# Nanobody variants against 5-carboxymethyl-2-hydroxymuconate isomerase

The target is 5-carboxymethyl-2-hydroxymuconate isomerase from Streptomycetaceae.

Target sequence: MPHIVVEYSDTLTDAFDRRAFGLALHPVVAKTVDTQVAGCKTRFRRVEDAVLADGAPHHAMIHIEVAILSGRDAETKRELSGAVLEVARAHLAPVPGLTVQTTVNVTDLDRAWYAKDEQVFPA

Starting nanobody, numbered sequentially along the chain: DVQLVESGGGLVQPGGSLRLSCAASGFTGPIFAEGWFRQAPGKEREFIGSIIVIRNITFYAVSEKGRFTISRDNSKNTLYLQMNSLRPEDTAVYYCAAVERLSRHYYTEYWGQGTLVTVSS

The two are predicted to dock like this:
């Protein structure tokens, strides 16, 4: 059930190791919110053009939206946002002079209305 | 041993130009990114600009307003800073920095010892 959407500045295409981030992230999220890696879905959206801070070209961003089924308490959500932030930091290569702002937001998926299905098609 | 060696500094009159070089040697992994910085007497180190080597993408501090240009000769593993329309305020020690990718998630940053640029009539 965790849905994770990552928006990142185009200038970070080589500095932000997205595949390694997603693979490292899923066990952390699953453990933090007591769910399974199999339900974790992370997708990446490259931002071609953005205005950040004073508009200087050395500014860049990574923003991560994490949606989990409702019912987790504030302490769990706070732990989740911090853990996700740390994984993101660990997968960002340093670029001299580049200023990167990384942010994480946690939202609820309404448990009453969330639906899922899985179909396995034979080979 | 990893070395970054800056050169090309010296005395120049206002309005003049200089090209600084930063020769990189001893790296075992690819250089991922490099940058130029400067430090004037009594001031903090100031960012000038950087380059992501693999994509040849450069970024500059706003304060330079197009007077400085970063380029790189990948065959010589050498970074350049072309400085035009120099002013006395550009007097500083100029440093290069490089980030080596040692493995997928391990990077090390190195600094040169600097080259002095003096802009004076």
């Amino acid at each position: 059930m965790p849905h994770i959407v990552v928006e990142y500045s185009d200038t970070l295409t080589d500095a932000f190791d997205r595949r390694a981030f997603g693979l490292a992230l899923h066990p952390v999220v699953a453990k933090t919110v007591d769910t399974q890696v199999a339900g974790c879905k992370t997708r990446f959206r490259r931002v071609e053009d953005a205005v950040l801070a004073d508009g200087a070209p050395h500014h860049a961003m990574i923003h991560i939206e994490v949606a989990i089924l409702s019912g987790r308490d504030a302490e769990t959500k706070r732990e989740l946002s911090g853990a996700v932030l740390e994984v993101a930091r660990a997968h960002l290569a340093p670029v001299p002079g580049l200023t990167v702002q990384t942010t994480v937001n946690v939202t609820d998926l309404d448990r009453a209305w969330y639906a899922k299905d899985e179909q396995v098609f034979p080979a | 041993d990893v070395q970054l060696v800056e050169s090309g500094g010296g005395l120049v009159q206002p309005g003049g130009s200089l090209r600084l070089s930063c020769a990189a040697s001893g790296f075992t992994g690819p250089i991922f990114a490099e940058g130029w910085f400067r430090q004037a007497p009594g001031k903090e180190r100031e960012f000038i600009g950087s380059i992501i080597v693999i994509r040849n993408i450069t970024f500059y501090a706003v304060s330079e307003k197009g007077r400085f240009t970063i380029s790189r000769d990948n065959s010589k593993n050498t970074l350049y800073l072309q400085m035009n329309s120099l002013r006395p305020e550009d007097t500083a020690v100029y440093y290069c920095a490089a980030v080596e990718r040692l493995s997928r998630h391990y990077y090390t940053e190195y600094w040169g010892q600097g080259t002095l640029v003096t802009v004076s009539s």

All structures and outcomes here are model predictions, and none has been checked by experiment.

## CDR2 beside the target's Thr11

Q: The binder's Ile57, in CDR2, has no stable contact with the target. What does Ile57 to Thr do?

A: Predicted binding is much stronger, and this variant becomes the incumbent, the best design so far and the base for further replacements. Thr57 rests against the target's Thr11, while the binder's Arg55 stops packing against target Asp14. The smaller, more polar side chain probably fits better beside this polar loop residue.

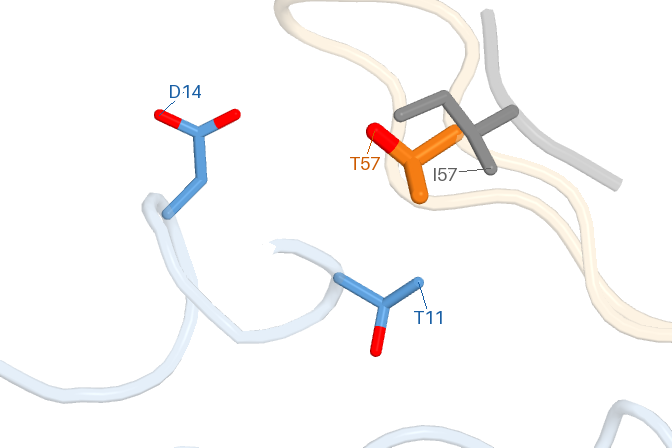
Ile57 to Thr, with the old side chain in gray, the new one in orange, and the target's Thr11 and Asp14 in blue. In every panel, a dashed line is a polar contact in that particular model; some don't hold up in repeat predictions, and the text doesn't count them.

## CDR3 at the target's Asp17

Q: The binder's Arg104 forms a salt bridge with the target's Asp17. How does Arg104 to His fare?

A: Predicted binding is weaker, so Arg104 stays. His104 makes no lasting contact, and its neighbor His105 loses a hydrogen bond to target Asp17. Histidine, shorter and mostly uncharged, is likely a poor substitute for arginine opposite this carboxylate.

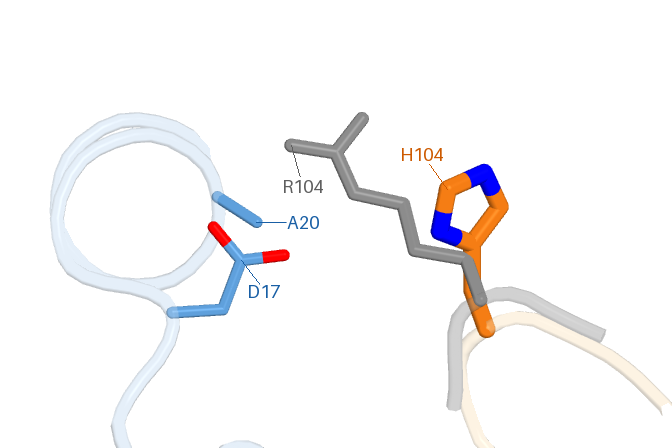
Arg104 to His, with the target's Asp17 and Ala20.

## Around the target's Val95 and Pro96

Q: The binder's Ser50, in CDR2, lies against the target's Pro96 and hydrogen-bonds to its backbone. What follows from Ser50 to Thr?

A: Predicted binding is much weaker, and the incumbent stands. The variant cannot be placed reliably on the target. Threonine keeps a hydroxyl, so its extra methyl group may be crowding a tight site.

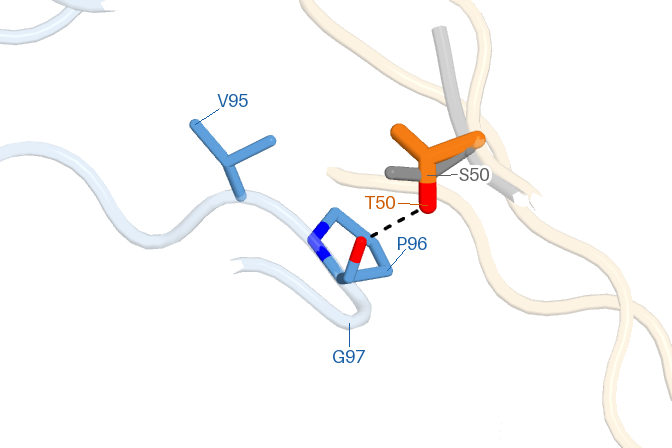
Ser50 to Thr, with the target's Val95, Pro96 and Gly97.

Q: What about Ser50 to Gly, at the same contact with the target's Pro96?

A: This step also gives much weaker predicted binding, and Ser50 is kept. No dependable binding arrangement emerges. Glycine cannot crowd the site but has no hydroxyl, which suggests that the position needs both small size and a hydrogen bond.

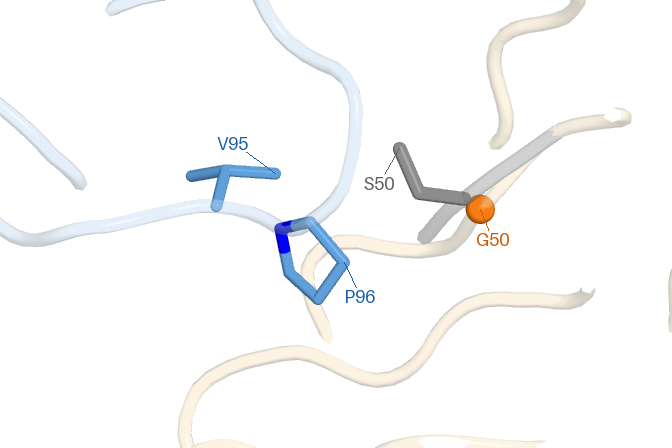
Ser50 to Gly, laid onto the earlier design's pose, with the target's Val95 and Pro96.

Q: The binder's Ile52, in CDR2, touches the target's Val95. What happens with Ile52 to Lys?

A: Binding is predicted to be much weaker, and the replacement is dropped. The model finds no convincing way to dock the variant. Putting a charge against a nonpolar valine plausibly costs the lysine its water without giving it a partner.

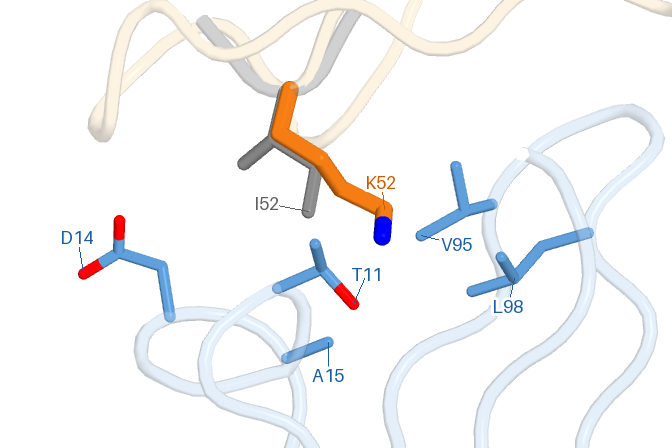
Ile52 to Lys, laid onto the earlier design's pose, with target residues including Asp14, Val95 and Leu98.

Q: The binder's Phe32, in CDR1, touches the target's Asp14, Ala15, Ala93 and Val95. Its Ser50 bonds to target Pro96, and its Tyr107, in CDR3, covers target Ala93 and Pro94. What comes of combining Phe32 to Tyr, Ser50 to Asp and Tyr107 to Val?

A: Predicted binding is much weaker, and none is kept. The nanobody adopts a different pose, with Tyr32 hydrogen-bonded to target Asp17, Asp50 hydrogen-bonded to target His91, and Val107 against target Arg19. The original fit seems disrupted, though no single replacement can be blamed.

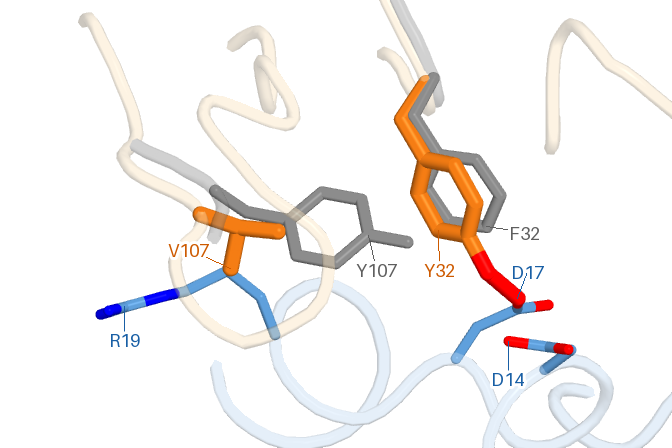
Phe32 to Tyr and Tyr107 to Val, with the old binder laid onto the new pose beside the target's Asp14, Asp17 and Arg19.

Q: The binder's Glu34, in CDR1, grazes target Pro96. In CDR3, His105 hydrogen-bonds to target Asp17 and leans on target His91, while Tyr106 has no regular partner. What do Glu34 to Met, His105 to Gly and Tyr106 to Thr do together?

A: They make predicted binding weaker, leaving the incumbent in place. Met34 still only grazes the proline, and neither Gly105 nor Thr106 holds a contact. Losing the histidine's interactions is a plausible cause, but this step does not isolate it.

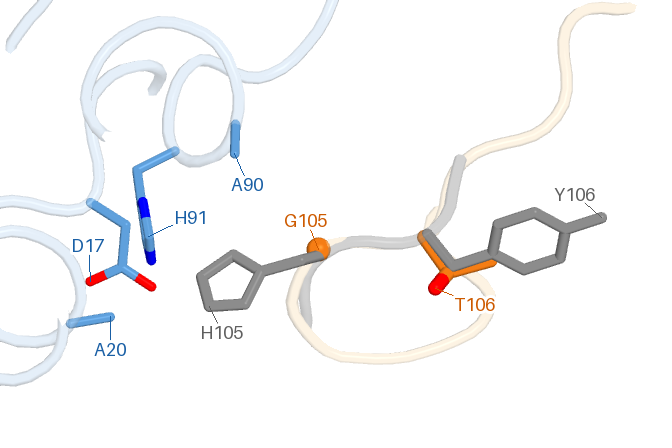
His105 to Gly and Tyr106 to Thr, with the target's Asp17, Ala20, Ala90 and His91.

Q: In the binder's CDR1, Ala33 touches target Val95 and Gly35 brushes target Pro96. In CDR2, Phe59 sits against the target's Thr11, His58, Val95 and Leu98. How do Ala33 to Leu, Gly35 to Asp and Phe59 to Trp fare as a set?

A: The set has much weaker predicted binding and is discarded. Its placement on the target is uncertain. Every replacement adds bulk, so crowding is possible, but their effects cannot be separated.

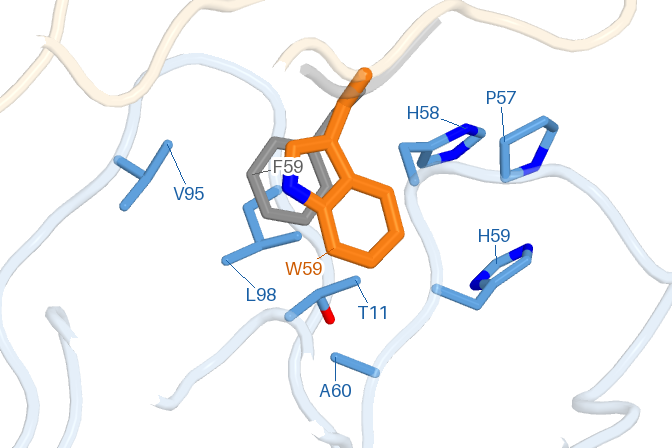
Phe59 to Trp, laid onto the earlier design's pose, with target residues including Thr11, His58, Val95 and Leu98.

## The margins of the interface

Q: The binder's Thr58, in CDR2, makes no consistent contact with the target. What is the effect of Thr58 to Lys?

A: Predicted binding is stronger, and Lys58 joins Thr57 in the new incumbent. The lysine has no consistent contact either, although the binder's Arg55 again packs against target Asp14. The effect may be indirect, as the contacts offer no clear explanation.

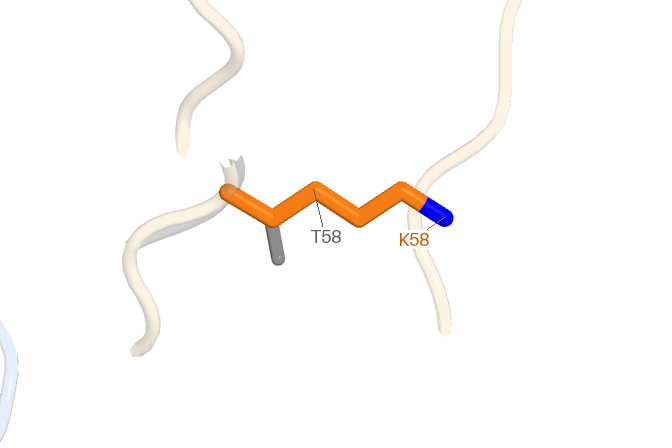
Thr58 to Lys, with no target residue close enough to be drawn.

Q: The binder's Ser103, in CDR3, also lacks a stable target contact. What does Ser103 to Gly do?

A: Predicted binding is essentially unchanged, and the incumbent keeps Ser103. Gly103 gains no partner, and the binder's framework residue Val62 loses touch with target Pro57. Neither that contact nor the serine side chain appears to matter much.

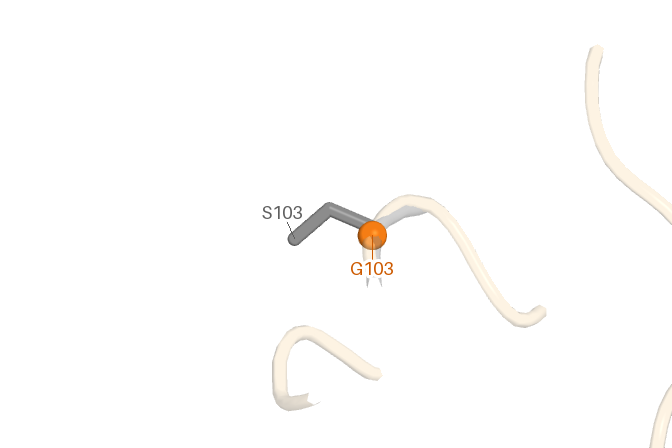
Ser103 to Gly, with no target residue near enough to show.

## The CDR2 and CDR3 flanks

Q: The binder's Phe59 lies among the target's Thr11, His58, Val95 and Leu98. What happens with Phe59 to Met?

A: Weaker predicted binding keeps Phe59 in place. Met59 reaches the target's Thr11, Pro57, His58 and Leu98 but not Val95, and the binder's Ser50 no longer packs against target Pro96. A flexible hydrophobic chain probably fills this space less well than a flat ring.

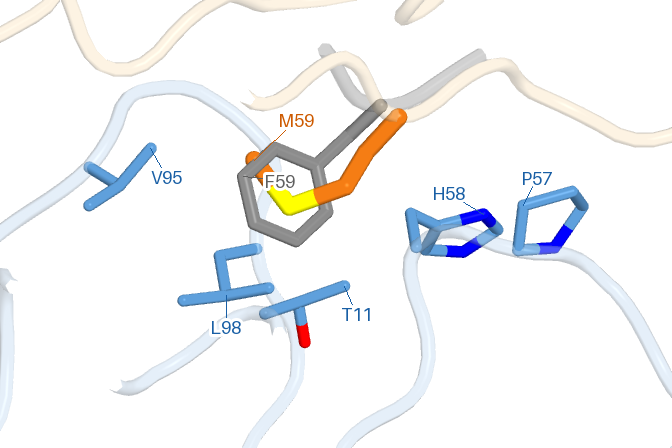
Phe59 to Met, with the target's Thr11, Pro57, His58, Val95 and Leu98.

Q: The binder's Thr57 rests on the target's Thr11. How does Thr57 to Tyr compare?

A: Predicted binding becomes much weaker, so Thr57 remains. Tyr57 still touches target Thr11, and the binder's Ile52 and Arg55 gain contacts with target Asp14 and Thr13, respectively. However, the binder loses packing from Phe32 to target Val95, Ser50 to target Pro96, and Phe59 to target Thr11. The large ring likely nudges the nanobody out of its seat.

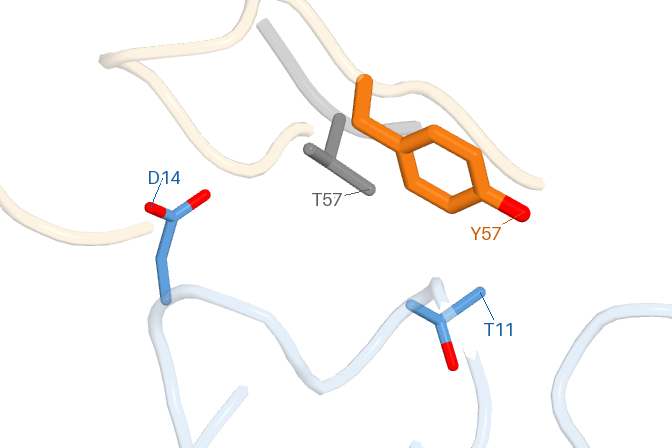
Thr57 to Tyr, with the target's Thr11 and Asp14.

Q: The binder's Tyr107 covers the target's Ala93 and Pro94. What follows from Tyr107 to Thr?

A: The variant is predicted to bind much more weakly and is set aside. Thr107 touches only target Pro94. The binder's Arg104 gains packing against target Asp17, but its His105 loses the hydrogen bond there. Threonine seems too small to cover the loop as the ring does.

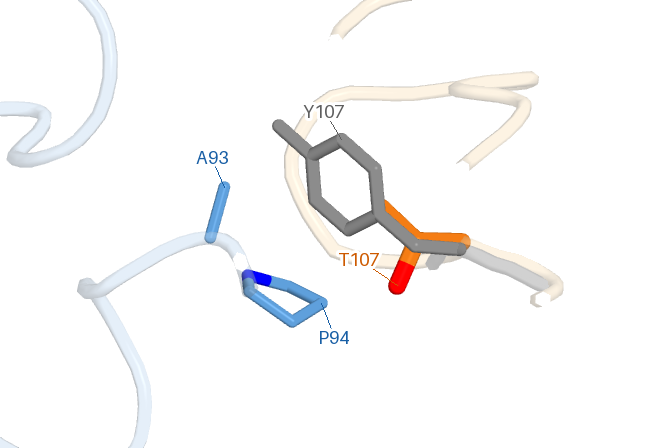
Tyr107 to Thr, with the target's Ala93 and Pro94.

Q: What does the binder's Phe59 to Gly do, where the ring meets the target's Thr11, His58, Val95 and Leu98?

A: Predicted binding is much weaker, and the incumbent is unchanged. No trustworthy pose is found. Together with the milder loss from methionine, this suggests that the site depends on hydrophobic bulk.

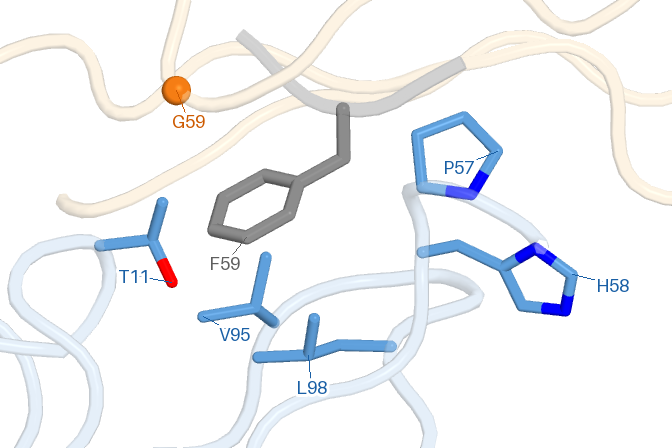
Phe59 to Gly, laid onto the earlier design's pose, with the target's Thr11, Pro57, His58, Val95 and Leu98.

Q: The binder's Ile54, in CDR2, touches target Asp14, its Thr57 touches target Thr11, and its His105 engages target Asp17 and His91. What results from Ile54 to Arg, Thr57 to Arg and His105 to Tyr?

A: Together they give much weaker predicted binding and are not carried forward. Arg54 has no stable contact, Arg57 hydrogen-bonds to the target's Thr13 and Asp10 backbone, and Tyr105 keeps only target His91. The binder's Ile52 gains target Asp14, while its Phe59 loses target His58 and Leu98. The new hydrogen bonds apparently fail to offset the losses, though each replacement's share is unknown.

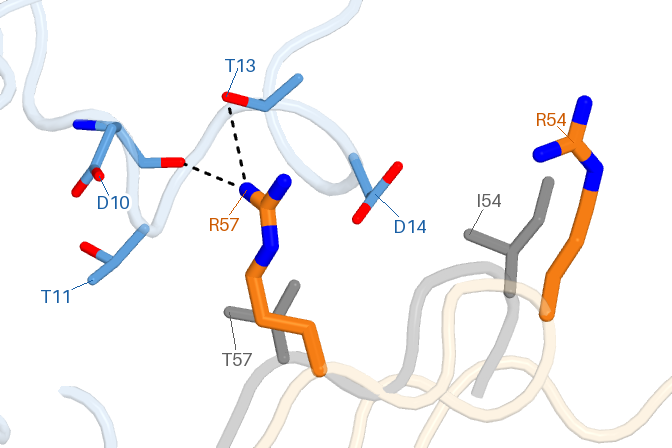
Thr57 to Arg and Ile54 to Arg, with the target's Asp10, Thr11, Thr13 and Asp14.

Q: The binder's Glu34 skims target Pro96, its Arg104 pairs with target Asp17, and its Tyr107 lies on target Ala93 and Pro94. How do Glu34 to Gln, Arg104 to Glu and Tyr107 to Trp fare?

A: Predicted binding is much weaker, and the incumbent holds. Gln34 and Trp107 keep their predecessors' contacts, but Glu104 puts a negative charge near target Asp17. The binder's His105 loses its bond to that aspartate, and its Val62 leaves target Pro57. Charge repulsion is a likely contributor, although the other replacements may also matter.

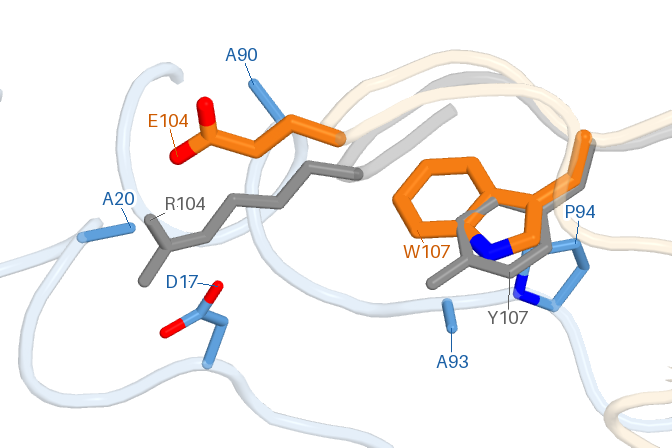
Tyr107 to Trp and Arg104 to Glu, with target residues including Asp17, Ala93 and Pro94.

Q: The binder's Glu34 lightly touches target Pro96, its Ile54 lies against target Asp14, and its Tyr106 has no lasting contact. What do Glu34 to Asp, Ile54 to Lys and Tyr106 to Val do?

A: Predicted binding is stronger, and all three enter the incumbent. Asp34 still skims the proline, Val106 has no lasting contact, and Lys54 lies against target Asp14. The binder's Arg55 gains a backbone hydrogen bond with that aspartate, while its Phe32 loses target Val95. Lysine may suit the acidic neighbor, but it is not tested alone, and arginine at this position belongs to a set with much weaker predicted binding.

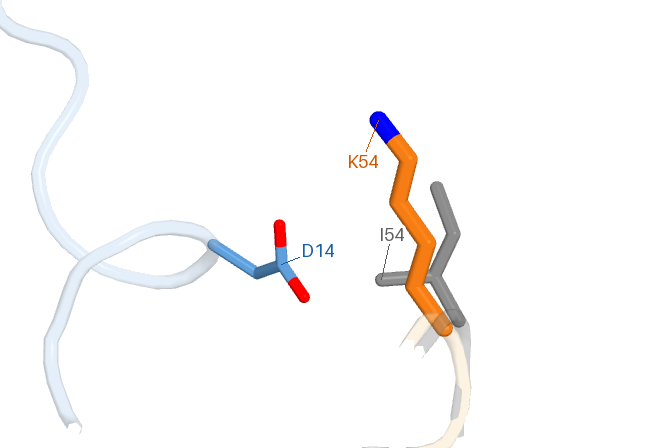
Ile54 to Lys, with the target's Asp14.

## The whole interface

The best design overall carries Glu34 to Asp, Ile54 to Lys, Ile57 to Thr, Thr58 to Lys and Tyr106 to Val. Its predicted binding is much stronger than the starting design's, and its interface is modelled with confidence.

Final sequence: DVQLVESGGGLVQPGGSLRLSCAASGFTGPIFADGWFRQAPGKEREFIGSIIVKRNTKFYAVSEKGRFTISRDNSKNTLYLQMNSLRPEDTAVYYCAAVERLSRHVYTEYWGQGTLVTVSS

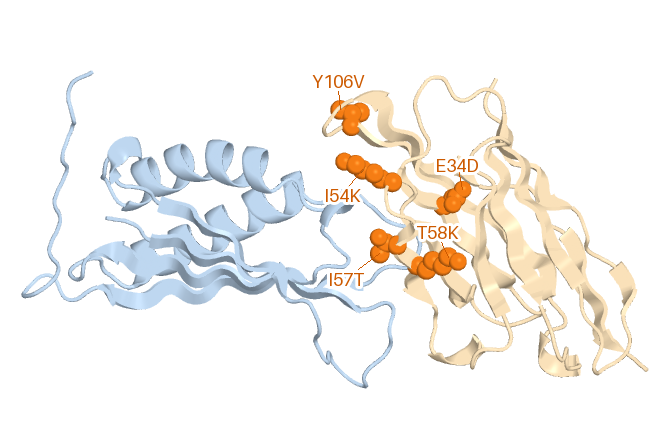
The whole final complex, with the target in pale blue, the binder in pale orange, and side chains that differ from the start as orange spheres.

The predictions favor a close, largely nonpolar fit around the target's loop from Ala93 to Leu98. On the binder, that means a small hydrogen-bonding serine at 50, a hydrophobic isoleucine at 52, and the aromatic rings of Phe59 and Tyr107. The binder's Phe32, Ala33, Phe37, Phe47 and Val99 also line this loop, though none is varied alone.

Beside that core, they favor a compact threonine at binder position 57 against target Thr11, and positive or hydrogen-bonding partners for the target's aspartates. The binder's Arg104 and His105 serve target Asp17, while its Arg55 and, less certainly, Lys54 serve target Asp14. The binder's Lys58 is also favored, without a direct contact to explain why.

The predictions argue against changing the binder's Ser50, putting a charge at 52, placing a bulky side chain at 57, removing the rings at 59 or 107, or losing the positive charge at 104.